# Antibody Fv variants against the HTH-type transcriptional activator HxlR

Target, bacterial HxlR: MDRTMILDAYDPQCPIRNILARMSDKWSLLVIYTLSQIEKMRFGDLRRAIPDISQKMLTVTLRTLEEDGFVTRTIYPEVPPRVEYALTIRAHSLLPHIQSLIVWAKENMEPIICDRKKAAGGKR

Starting Fv, with each chain numbered sequentially: VH: QVQLVQSGAEVKKPGASVKVSCKASGYDFTRYSIHWVRQAPGQGLEWMGRIWLYYGYTKYAPRLQDRVTMTRDTSTSTVYMELSSLRSEDTAVYYCARLLNLGRNDYWGQGTTVTVSS VL: DVVMTQSPLSLPVTLGQPASISCKSSQSLDEFFPFSSLHWFQQRPGQSPRRLIYKASNRASGVPDRFSGSGSGTDFTLKISRVEAEDVGVYYCMQLLLLTATFGQGTRLEIK

Predicted structure:
């Protein structure tokens, strides 16, 4: 079962677990972080700011964030149309919690990676 | 053209409060957070805190957390920094600034001198 | 709290000679992205600060190419290839990880 299938597995009896699974992936966090610094960006600007994201993955990520009310998509009537993405009120309220998680991860990163290597057999 | 224009110099006695304003123009006011930075005479820059302007979320430097308050008025595109229980060591130039981690440019106010003396 | 430590704190330089300023952080400034959240500022006498370098190594608009930045992780350097009279002032490194910022103590550059 891949990560996308897990995120789509809604459980009405545990909506908190579903919400956490959908918002906690690497790409969702990077998009939210990027838009917290430059609040309106086009698709191409986001790709340039997150250079290792594929076009398909950014498309899926933005759709998920829009569906969950973390990102708005605004179309300006130009030729060609200009489309911009921005954080919502909900996403802004999440930023302090994201920072707390990042701080914890930085404090624990080296021991976690070390333990992971030991579990993988470390014999090599 | 992005501009940050601050209120004028202030002289205060110990124990008083000061409220410095910073009026922004030339850009979408709520799109970027505003930072406050102060500089005591002959000293370096000290970050005081920041305010995200859409909802008014704030984050303060721990050393000042109990005495500093930042607010904004979106109708006038103005940010305020209030420092209470003033001490002589609060004598400084106070700057507002639009600072970005991902942006190549920053914008600073002209500075507001606050003098605390008995 | 992230602590930023600059050295030297005072830097007398002969005109036309190079200058180098070190900045060390108490924790890594590498972010989610492949860049460092480290920025350099210049404050000329009587003026507001201005950005020189963003994301460790990128010059801000209008900054002469004699200024360069380098480094990653916890160790960063600002270099001036040939000091000019207009470079007199105080230089600060700053970290801006997500929510909060911290400045170094400042390095006063003077012409000897």
């Amino acid at each position: 079962m891949d990560r996308t299938m897990i995120l789509d597995a809604y459980d009405p009896q545990c909506p908190i677990r579903n919400i956490l699974a959908r918002m906690s992936d690497k790409w969702s966090l990077l998009v939210i972080y990027t838009l917290s610094q430059i609040e309106k960006m086009r698709f191409g600007d986001l790709r340039r700011a997150i250079p290792d994201i594929s076009q398909k993955m950014l498309t899926v990520t933005l759709r998920t964030l829009e569906e969950d009310g973390f990102v708005t998509r605004t179309i300006y009537p130009e030729v060609p149309p200009r489309v911009e993405y921005a954080l919502t009120i909900r996403a802004h309220s999440l930023l302090p919690h994201i920072q707390s998680l990042i701080v914890w991860a930085k404090e624990n990163m080296e021991p976690i990676i070390c333990d992971r290597k030991k579990a993988a057999g470390g014999k090599r | 053209q992005v501009q940050l224009v601050q209120s004028g110099a202030e002289v205060k006695k110990p124990g008083a409060s000061v409220k410095v304003s910073c009026k922004a123009s030339g850009y979408d006011f709520t799109r970027y957070s505003i930072h406050w930075v102060r500089q005591a005479p002959g000293q370096g820059l000290e970050w005081m805190g920041r305010i995200w302007l859409y909802y008014g979320y704030t984050k303060y430097a721990p050393r000042l957390q109990d005495r500093v308050t930042m607010t904004r008025d979106t109708s006038t595109s103005t940010v305020y920094m209030e420092l209470s229980s003033l001490r002589s060591e609060d004598t400084a130039v106070y700057y507002c600034a639009r600072l970005l981690n991902l942006g190549r440019n920053d914008y600073w106010g002209q500075g507001t001198t606050v003098t605390v003396s008995s | 709290d992230v602590v930023m430590t600059q050295s030297p704190l005072s830097l007398p330089v002969t005109l036309g000679q190079p200058a180098s300023i070190s900045c060390k952080s108490s924790q890594s400034l590498d972010e989610f992205f492949p860049f460092s959240s480290l920025h350099w500022f210049q404050q000329r006498p009587g003026q507001s600060p201005r950005r020189l370098i963003y994301k460790a190594s990128n010059r801000a608009s209008g900054v002469p190419d004699r200024f360069s930045g380098s480094g990653s992780g916890t160790d960063f350097t600002l270099k001036i290839s040939r000091v000019e009279a207009e470079d007199v002032g105080v230089y600060y490194c700053m970290q801006l990880l997500l929510l909060t910022a911290t400045f170094g103590q400042g390095t006063r550059l003077e012409i000897k």

All structures and effects on binding described here were computed rather than measured.

## Design 1

Heavy p.Arg31Tyr in CDR-H1, together with light p.Glu31Ile in CDR-L1, gave an Fv predicted to bind more weakly than the starting design. Heavy Arg31 had rested against target Lys40, while light Glu31 had no consistent partner. The variant could not be placed reliably on the target, so the effects of removing the two charges could not be told apart.

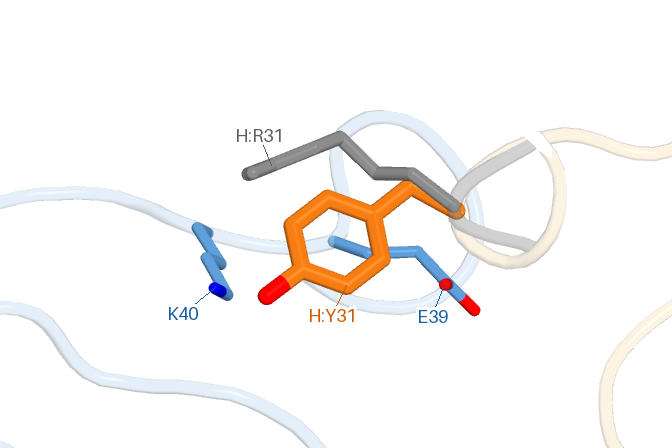
Heavy p.Arg31Tyr overlaid on the earlier pose, with the old side chain in gray, the new one in orange, and target Glu39 and Lys40 in blue. Only one of the repeated predictions is pictured each time, with dashes for its possible hydrogen bonds; the text goes by what most predictions agree on, which may be fewer bonds.

## Design 2

The CDR-H1 substitution heavy p.Asp28Ile was disfavored by the calculation relative to the start. The aspartate had only grazed target Lys40, yet with isoleucine no dependable binding mode emerged. A carboxylate can attract a lysine without close packing, and losing that attraction may have been the cost.

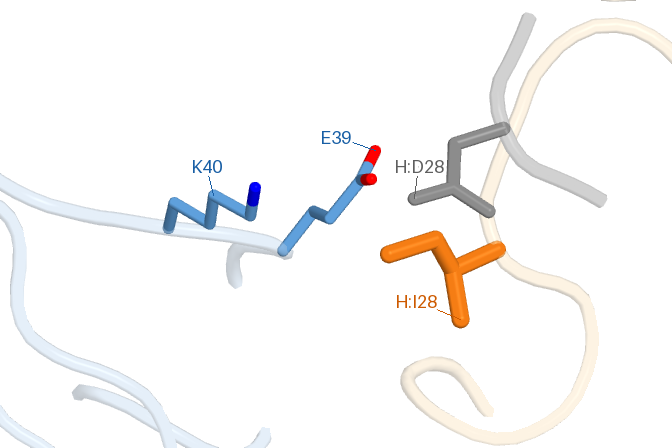
Heavy p.Asp28Ile, shown with target Glu39 and Lys40.

## Design 3

On its own, heavy p.Arg31Leu was expected to reduce affinity compared with the start. Arginine had lain against target Lys40, whereas the leucine variant had no well-defined pose. Leucine keeps some aliphatic bulk, so the result suggested that this polar target loop called for arginine's reach or charge.

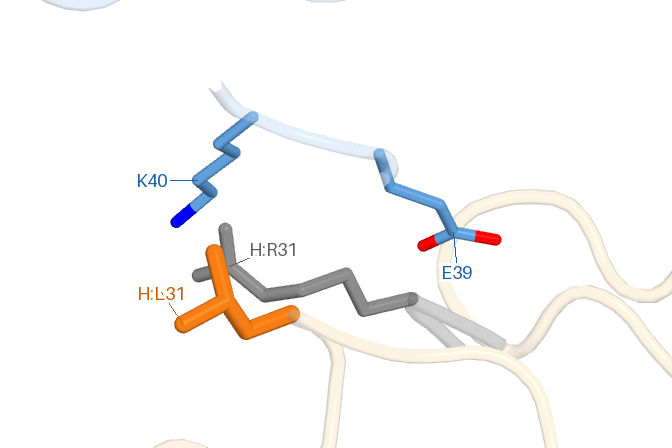
Heavy p.Arg31Leu near target Glu39 and Lys40.

## Design 4

With heavy p.Tyr55Glu in CDR-H2, the Fv was expected to be a weaker binder than the start. The tyrosine had covered target Thr88, Ile89 and His92 at the beginning of a helix and hydrogen-bonded to the Ile89 backbone. The variant's position was uncertain, but a charged glutamate was probably a poor replacement for a ring on this partly hydrophobic patch.

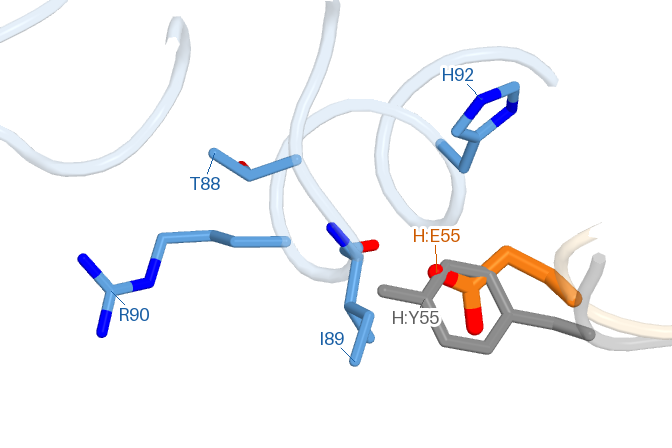
Heavy p.Tyr55Glu overlaid on the earlier pose, with target Thr88, Ile89, Arg90 and His92.

## Design 5

Heavy p.Tyr55Asp was paired with heavy p.Leu102Gln in CDR-H3, and the calculation disfavored the pair, leaving the start as the best design so far. The ring over target Thr88, Ile89 and His92 was gone, as was the leucine that had met target Thr34 and Gln37. No trustworthy pose remained. Loss of nonpolar surface at either site could have been responsible.

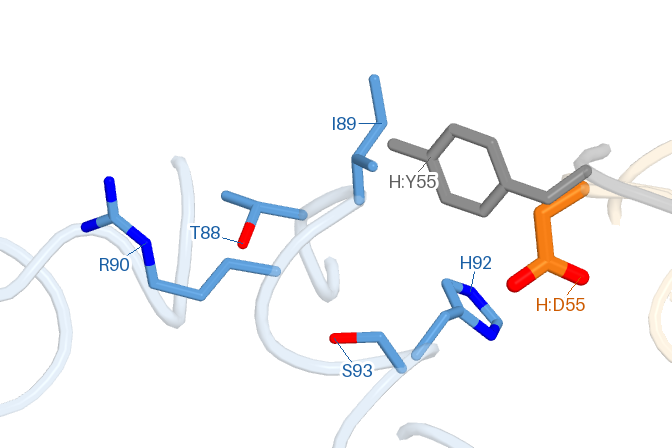
Heavy p.Tyr55Asp overlaid on the earlier pose, with target Thr88, Ile89, Arg90, His92 and Ser93.

## Design 6

Light p.Asp30Trp in CDR-L1 was expected to enhance affinity, and this became the best design so far. Neither side chain made a persistent contact with the target, so local contacts did not explain the gain.

The differences lay elsewhere. Heavy Thr30 gained a hydrogen bond to target Lys40, heavy Arg31 settled against target Ile38, and heavy Tyr54 made a backbone hydrogen bond to target Glu39. Light Pro34 lost contact with target Pro51.

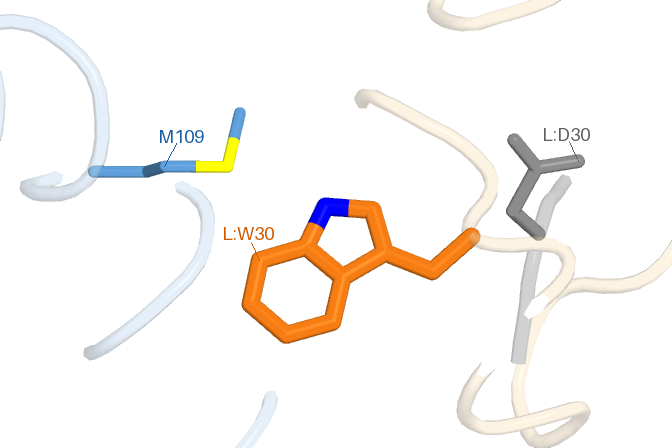
Light p.Asp30Trp, shown with target Met109.

## Design 7

Light p.Trp30Asp, combined with light p.Leu97Gly in CDR-L3, produced an Fv predicted to bind more tightly than design 6, and both substitutions were carried forward. Where tryptophan had lacked a partner, the restored aspartate formed a salt bridge with target Lys106. Light Leu97 had only brushed target Gln99 and Lys106, and glycine just reached target Gln37. Light Leu99 lost a backbone hydrogen bond to target Gln99.

This design differed from the start only at light position 97, so its advantage over the start belonged to that change. Removing the leucine may have let the light-chain loops sit differently against the target helix.

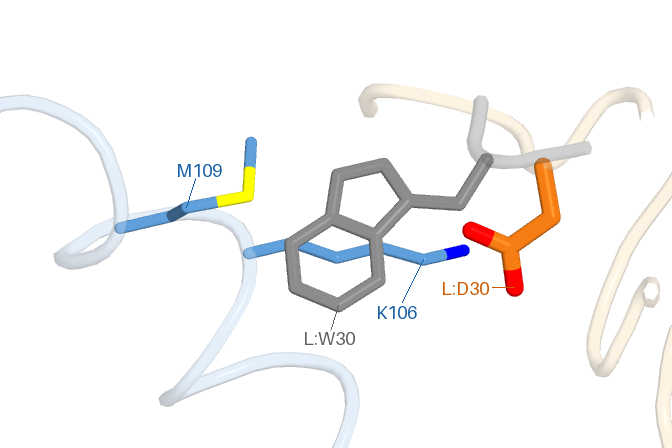
Light p.Trp30Asp, shown with target Lys106 and Met109.

## Design 8

The calculation strongly disfavored heavy p.Tyr57Gln, in CDR-H2, relative to design 7. Tyrosine had leaned on target His92, whereas glutamine met target Pro96 in a shifted pose. Heavy Arg31 picked up target Met41 and the Leu35 backbone, and heavy Tyr32 reached target Ser36, but target Lys40 lost its salt bridge with heavy Asp28 and its hydrogen bond with heavy Thr30. The ring against the histidine seemed to help hold the heavy chain in register.

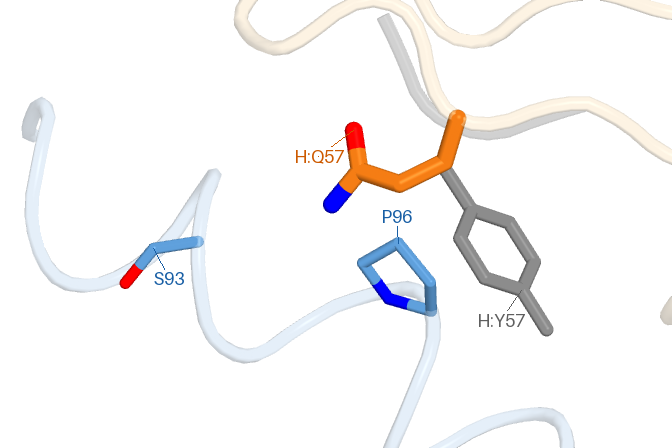
Heavy p.Tyr57Gln with target Ser93 and Pro96, the earlier binder overlaid on the new pose.

## Design 9

An Fv carrying heavy p.Tyr32Gln in CDR-H1 and heavy p.Trp52Phe in CDR-H2 was predicted to bind far more weakly than design 7. Heavy Tyr32 had contacted target Ile38. Heavy Trp52 had lain against target Glu39 and His92 while hydrogen-bonding to the target Ser36 backbone, a bond that phenylalanine's ring cannot donate. With no reliable pose for the variant, neither substitution could be singled out.

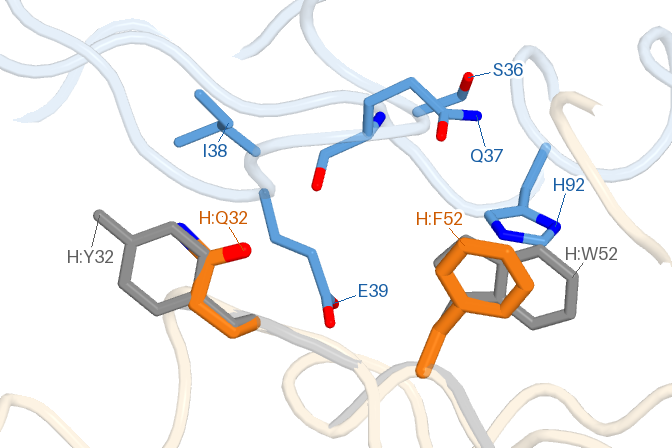
Heavy p.Trp52Phe and p.Tyr32Gln overlaid on the earlier pose, with target Ser36, Gln37, Ile38, Glu39 and His92.

## Design 10

Together, heavy p.Trp52Leu and p.Tyr54Gln in CDR-H2 were expected to reduce affinity greatly from that of design 7. Leucine only skimmed target Ser36, Glu39 and His92 and lacked the indole's hydrogen bond. Glutamine kept the backbone hydrogen bond to target Glu39 but lost tyrosine's packing against target Glu39, Lys40 and Ala86. Backbone hydrogen bonds from heavy Ser33 to target Glu39 and from light Leu98 to target Gln37 also disappeared. Thinner packing around the target loop was a likely cause.

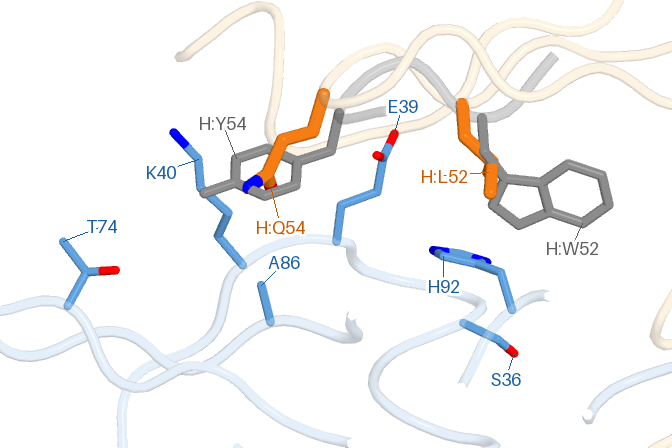
Heavy p.Tyr54Gln and p.Trp52Leu, shown with target Ser36, Glu39, Lys40, Ala86 and His92.

## Design 11

Heavy p.Arg50Tyr and p.Leu53Ile, both in CDR-H2, gave what was expected to be a much weaker binder than design 7. Heavy Arg50 had made only glancing contact with target Ser36 and Gln37, and heavy Leu53 had bonded to target Glu39 through its backbone. The variant could not be positioned with confidence. Those contacts hardly explained so large an effect, although either substitution might have altered the loop's shape.

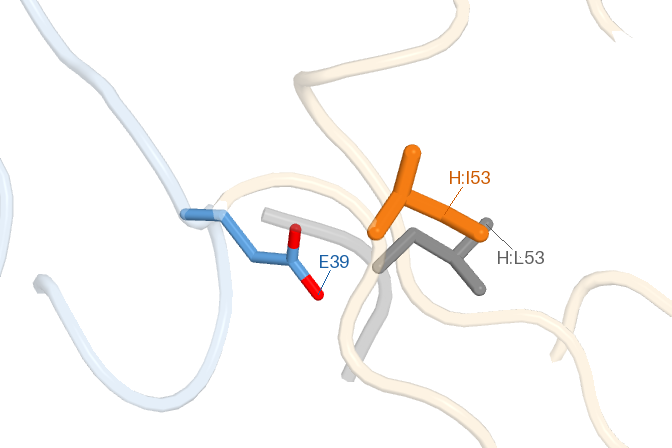
Heavy p.Leu53Ile beside target Glu39.

## Design 12

Heavy p.Tyr54Leu with light p.Gly97Asp was favored by the calculation over design 7 and became the best design so far. Heavy Leu54 gave up target Ala86 but retained both the packing against target Glu39 and Lys40 and the backbone hydrogen bond to Glu39. Where glycine had scarcely reached target Gln37, light Asp97 lay against target Gln99 and hydrogen-bonded to it, a natural pairing of carboxylate and amide.

The backbone hydrogen bond of light Leu98 moved from target Gln37 to Gln99, and heavy Ser33 lost its bond to target Glu39. Better engagement of target Gln99 plausibly helped, though neither substitution was tested alone.

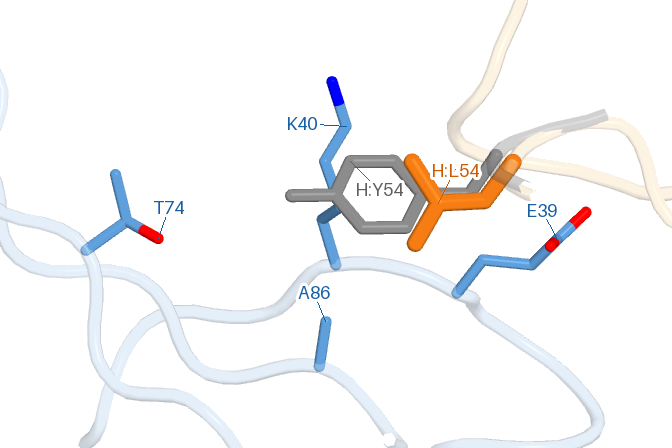
Heavy p.Tyr54Leu, shown with target Glu39, Lys40, Thr74 and Ala86.

## Design 13

With light p.Pro34Gly in CDR-L1, predicted affinity was essentially unchanged, and design 12 was retained. Proline had packed against target Tyr33 and made a backbone hydrogen bond to it, while glycine had no lasting contact. Its neighbors appeared to compensate. Light Phe33 took up target Tyr33 and light Glu31 formed a salt bridge with target Lys106, even as light Phe35 left target Ile102 and light Ser36 lost its hydrogen bond to that lysine.

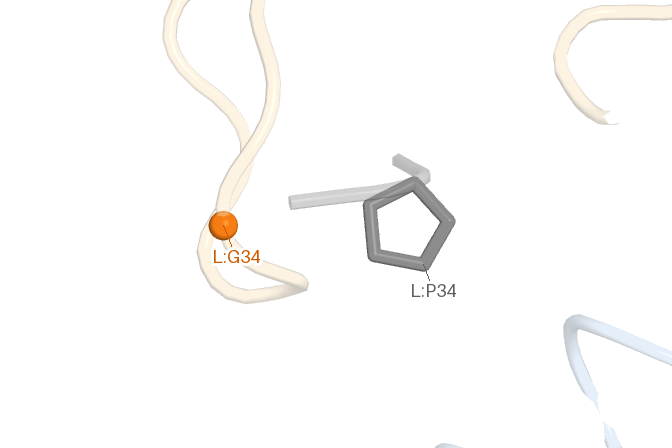
Light p.Pro34Gly, with the earlier binder overlaid on the new pose and no target residue near enough to draw.

## Design 14

Heavy p.Trp52Lys and light p.Leu98Trp, the latter in CDR-L3, yielded an Fv predicted to bind more weakly than design 12. Lysine preserved the bond to the target Ser36 backbone and the contact with Glu39, but lost target His92. Light Trp98 kept target Tyr33 and Ile98 and added Ile32 and Leu95, while giving up the leucine's contacts with target Gln99.

Light Asp97 also stopped packing against that glutamine, heavy Tyr55 moved from target Thr88 and Ile89 to His92, and heavy Leu100 reached target Ile38. The new hydrophobic contacts apparently did not repay the losses.

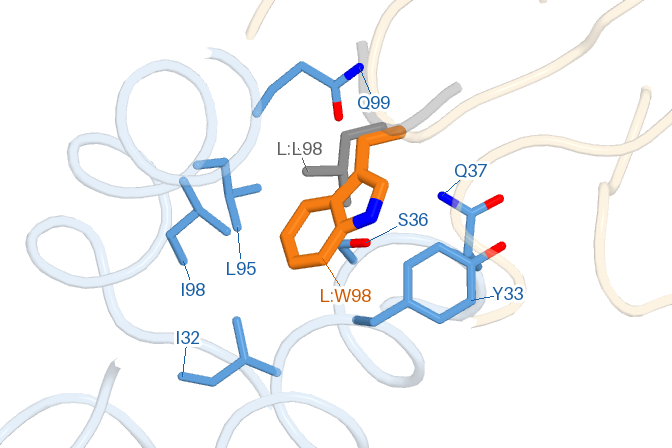
Light p.Leu98Trp among target Ile32, Tyr33, Leu95, Ile98 and Gln99.

## Design 15

The combination of heavy p.Tyr32Ile and p.Tyr55Phe was strongly disfavored by the calculation against design 12. Heavy Tyr32 had sat against target Ile38, and heavy Tyr55 against target Thr88 and Ile89. No convincing pose was found for the variant, so the cost could have come from the ring lost at position 32, the hydroxyl lost at 55, or both.

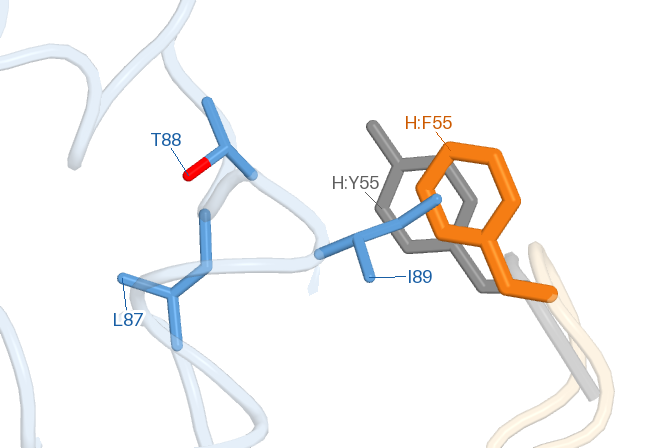
Heavy p.Tyr55Phe overlaid on the earlier pose, with target Leu87, Thr88 and Ile89.

## Design 16

Heavy p.Arg31Leu plus heavy p.Tyr57Gln was expected to reduce affinity sharply relative to design 12. In that design, heavy Arg31 packed against target Ile38, hydrogen-bonded to the backbones of target Glu39 and Lys40, and formed a salt bridge with target Glu84, despite lying near the positive charge of Lys40. Heavy Tyr57 rested on target His92. The variant had no clear binding mode, in keeping with each substitution having been disfavored alone in an earlier background.

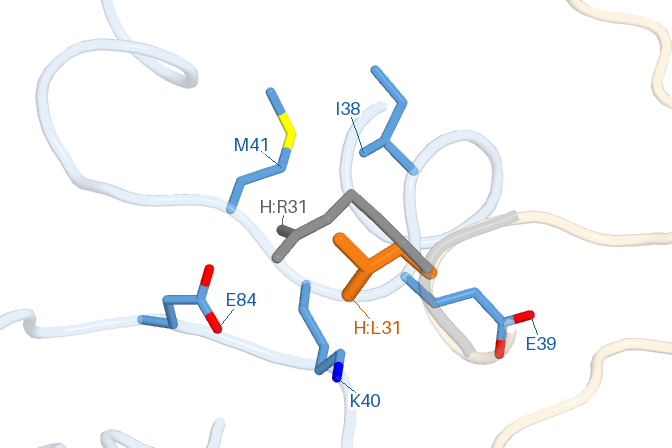
Heavy p.Arg31Leu overlaid on the earlier pose, with target Ile38, Glu39, Lys40, Met41 and Glu84.

## Design 17

When heavy p.Arg31Leu was joined by heavy p.Leu100Ser in CDR-H3, the Fv was expected to be a weaker binder than design 12. Heavy Leu31 kept the main-chain hydrogen bond with target Glu39 and touched target Lys40, but lost arginine's other contacts, including the salt bridge with target Glu84. Heavy position 100 remained at the fringe of target Gln37, to which heavy Asn101 gained a backbone hydrogen bond. The contacts pointed toward the missing arginine, although a contribution from the serine could not be excluded.

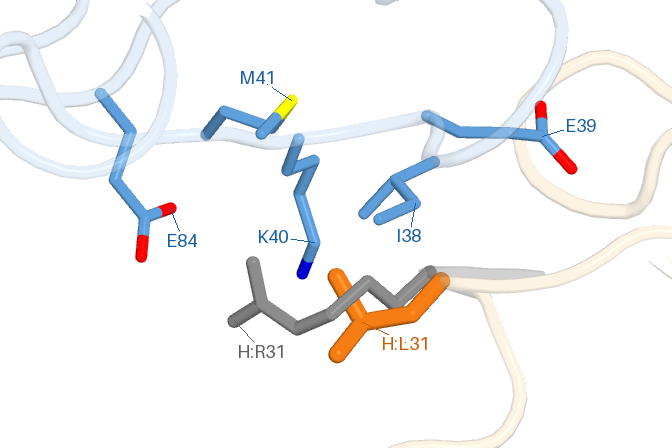
Heavy p.Arg31Leu, shown with target Ile38, Glu39, Lys40, Met41 and Glu84.

## The best design and what the predictions favored

Design 12 ranked highest overall and was predicted to bind far more tightly than the start, with moderate confidence in its modelled interface. Its net substitutions were heavy p.Tyr54Leu and light p.Leu97Asp.

Its sequence: VH: QVQLVQSGAEVKKPGASVKVSCKASGYDFTRYSIHWVRQAPGQGLEWMGRIWLLYGYTKYAPRLQDRVTMTRDTSTSTVYMELSSLRSEDTAVYYCARLLNLGRNDYWGQGTTVTVSS VL: DVVMTQSPLSLPVTLGQPASISCKSSQSLDEFFPFSSLHWFQQRPGQSPRRLIYKASNRASGVPDRFSGSGSGTDFTLKISRVEAEDVGVYYCMQLDLLTATFGQGTRLEIK

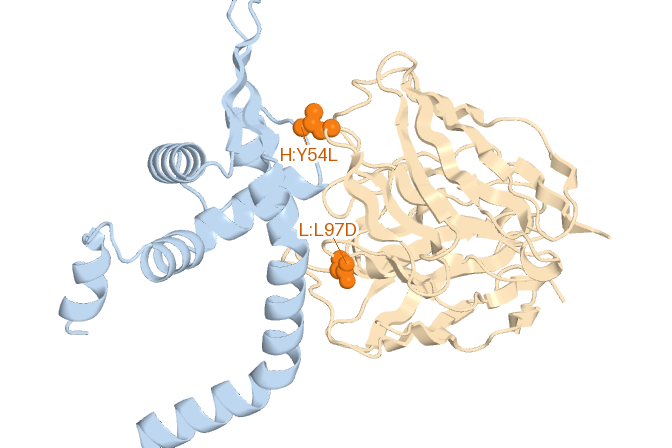
The whole final complex, with the target in pale blue, the binder in pale orange, and the side chains that differ from the start as orange spheres.

Around target Ile38 to Lys40, the predictions favored a mixture of charge pairing, backbone hydrogen bonds and packing. That meant aspartate at heavy 28 for target Lys40, arginine at heavy 31 for target Glu84, and tyrosine at heavy 32 against target Ile38, while leucine sufficed at heavy 54. Aromatic residues at heavy 52, 55 and 57 covered target Thr88, Ile89 and His92, with heavy Trp52 also bonding to the target Ser36 backbone. The evidence for heavy 32, 52 and 54 came only from paired substitutions.

On the target helices, the favored arrangement placed a small hydrogen-bond acceptor at light 97 beside target Gln99, and nonpolar side chains at heavy 102 and light 35 and 98 around target Tyr33. Light 34 tolerated glycine. The calculations argued against hydrophobic replacements for the charges at heavy 28 and 31, against acids at heavy 55 or glutamine at heavy 57, and, less certainly, against replacing heavy Trp52 or enlarging light Leu98.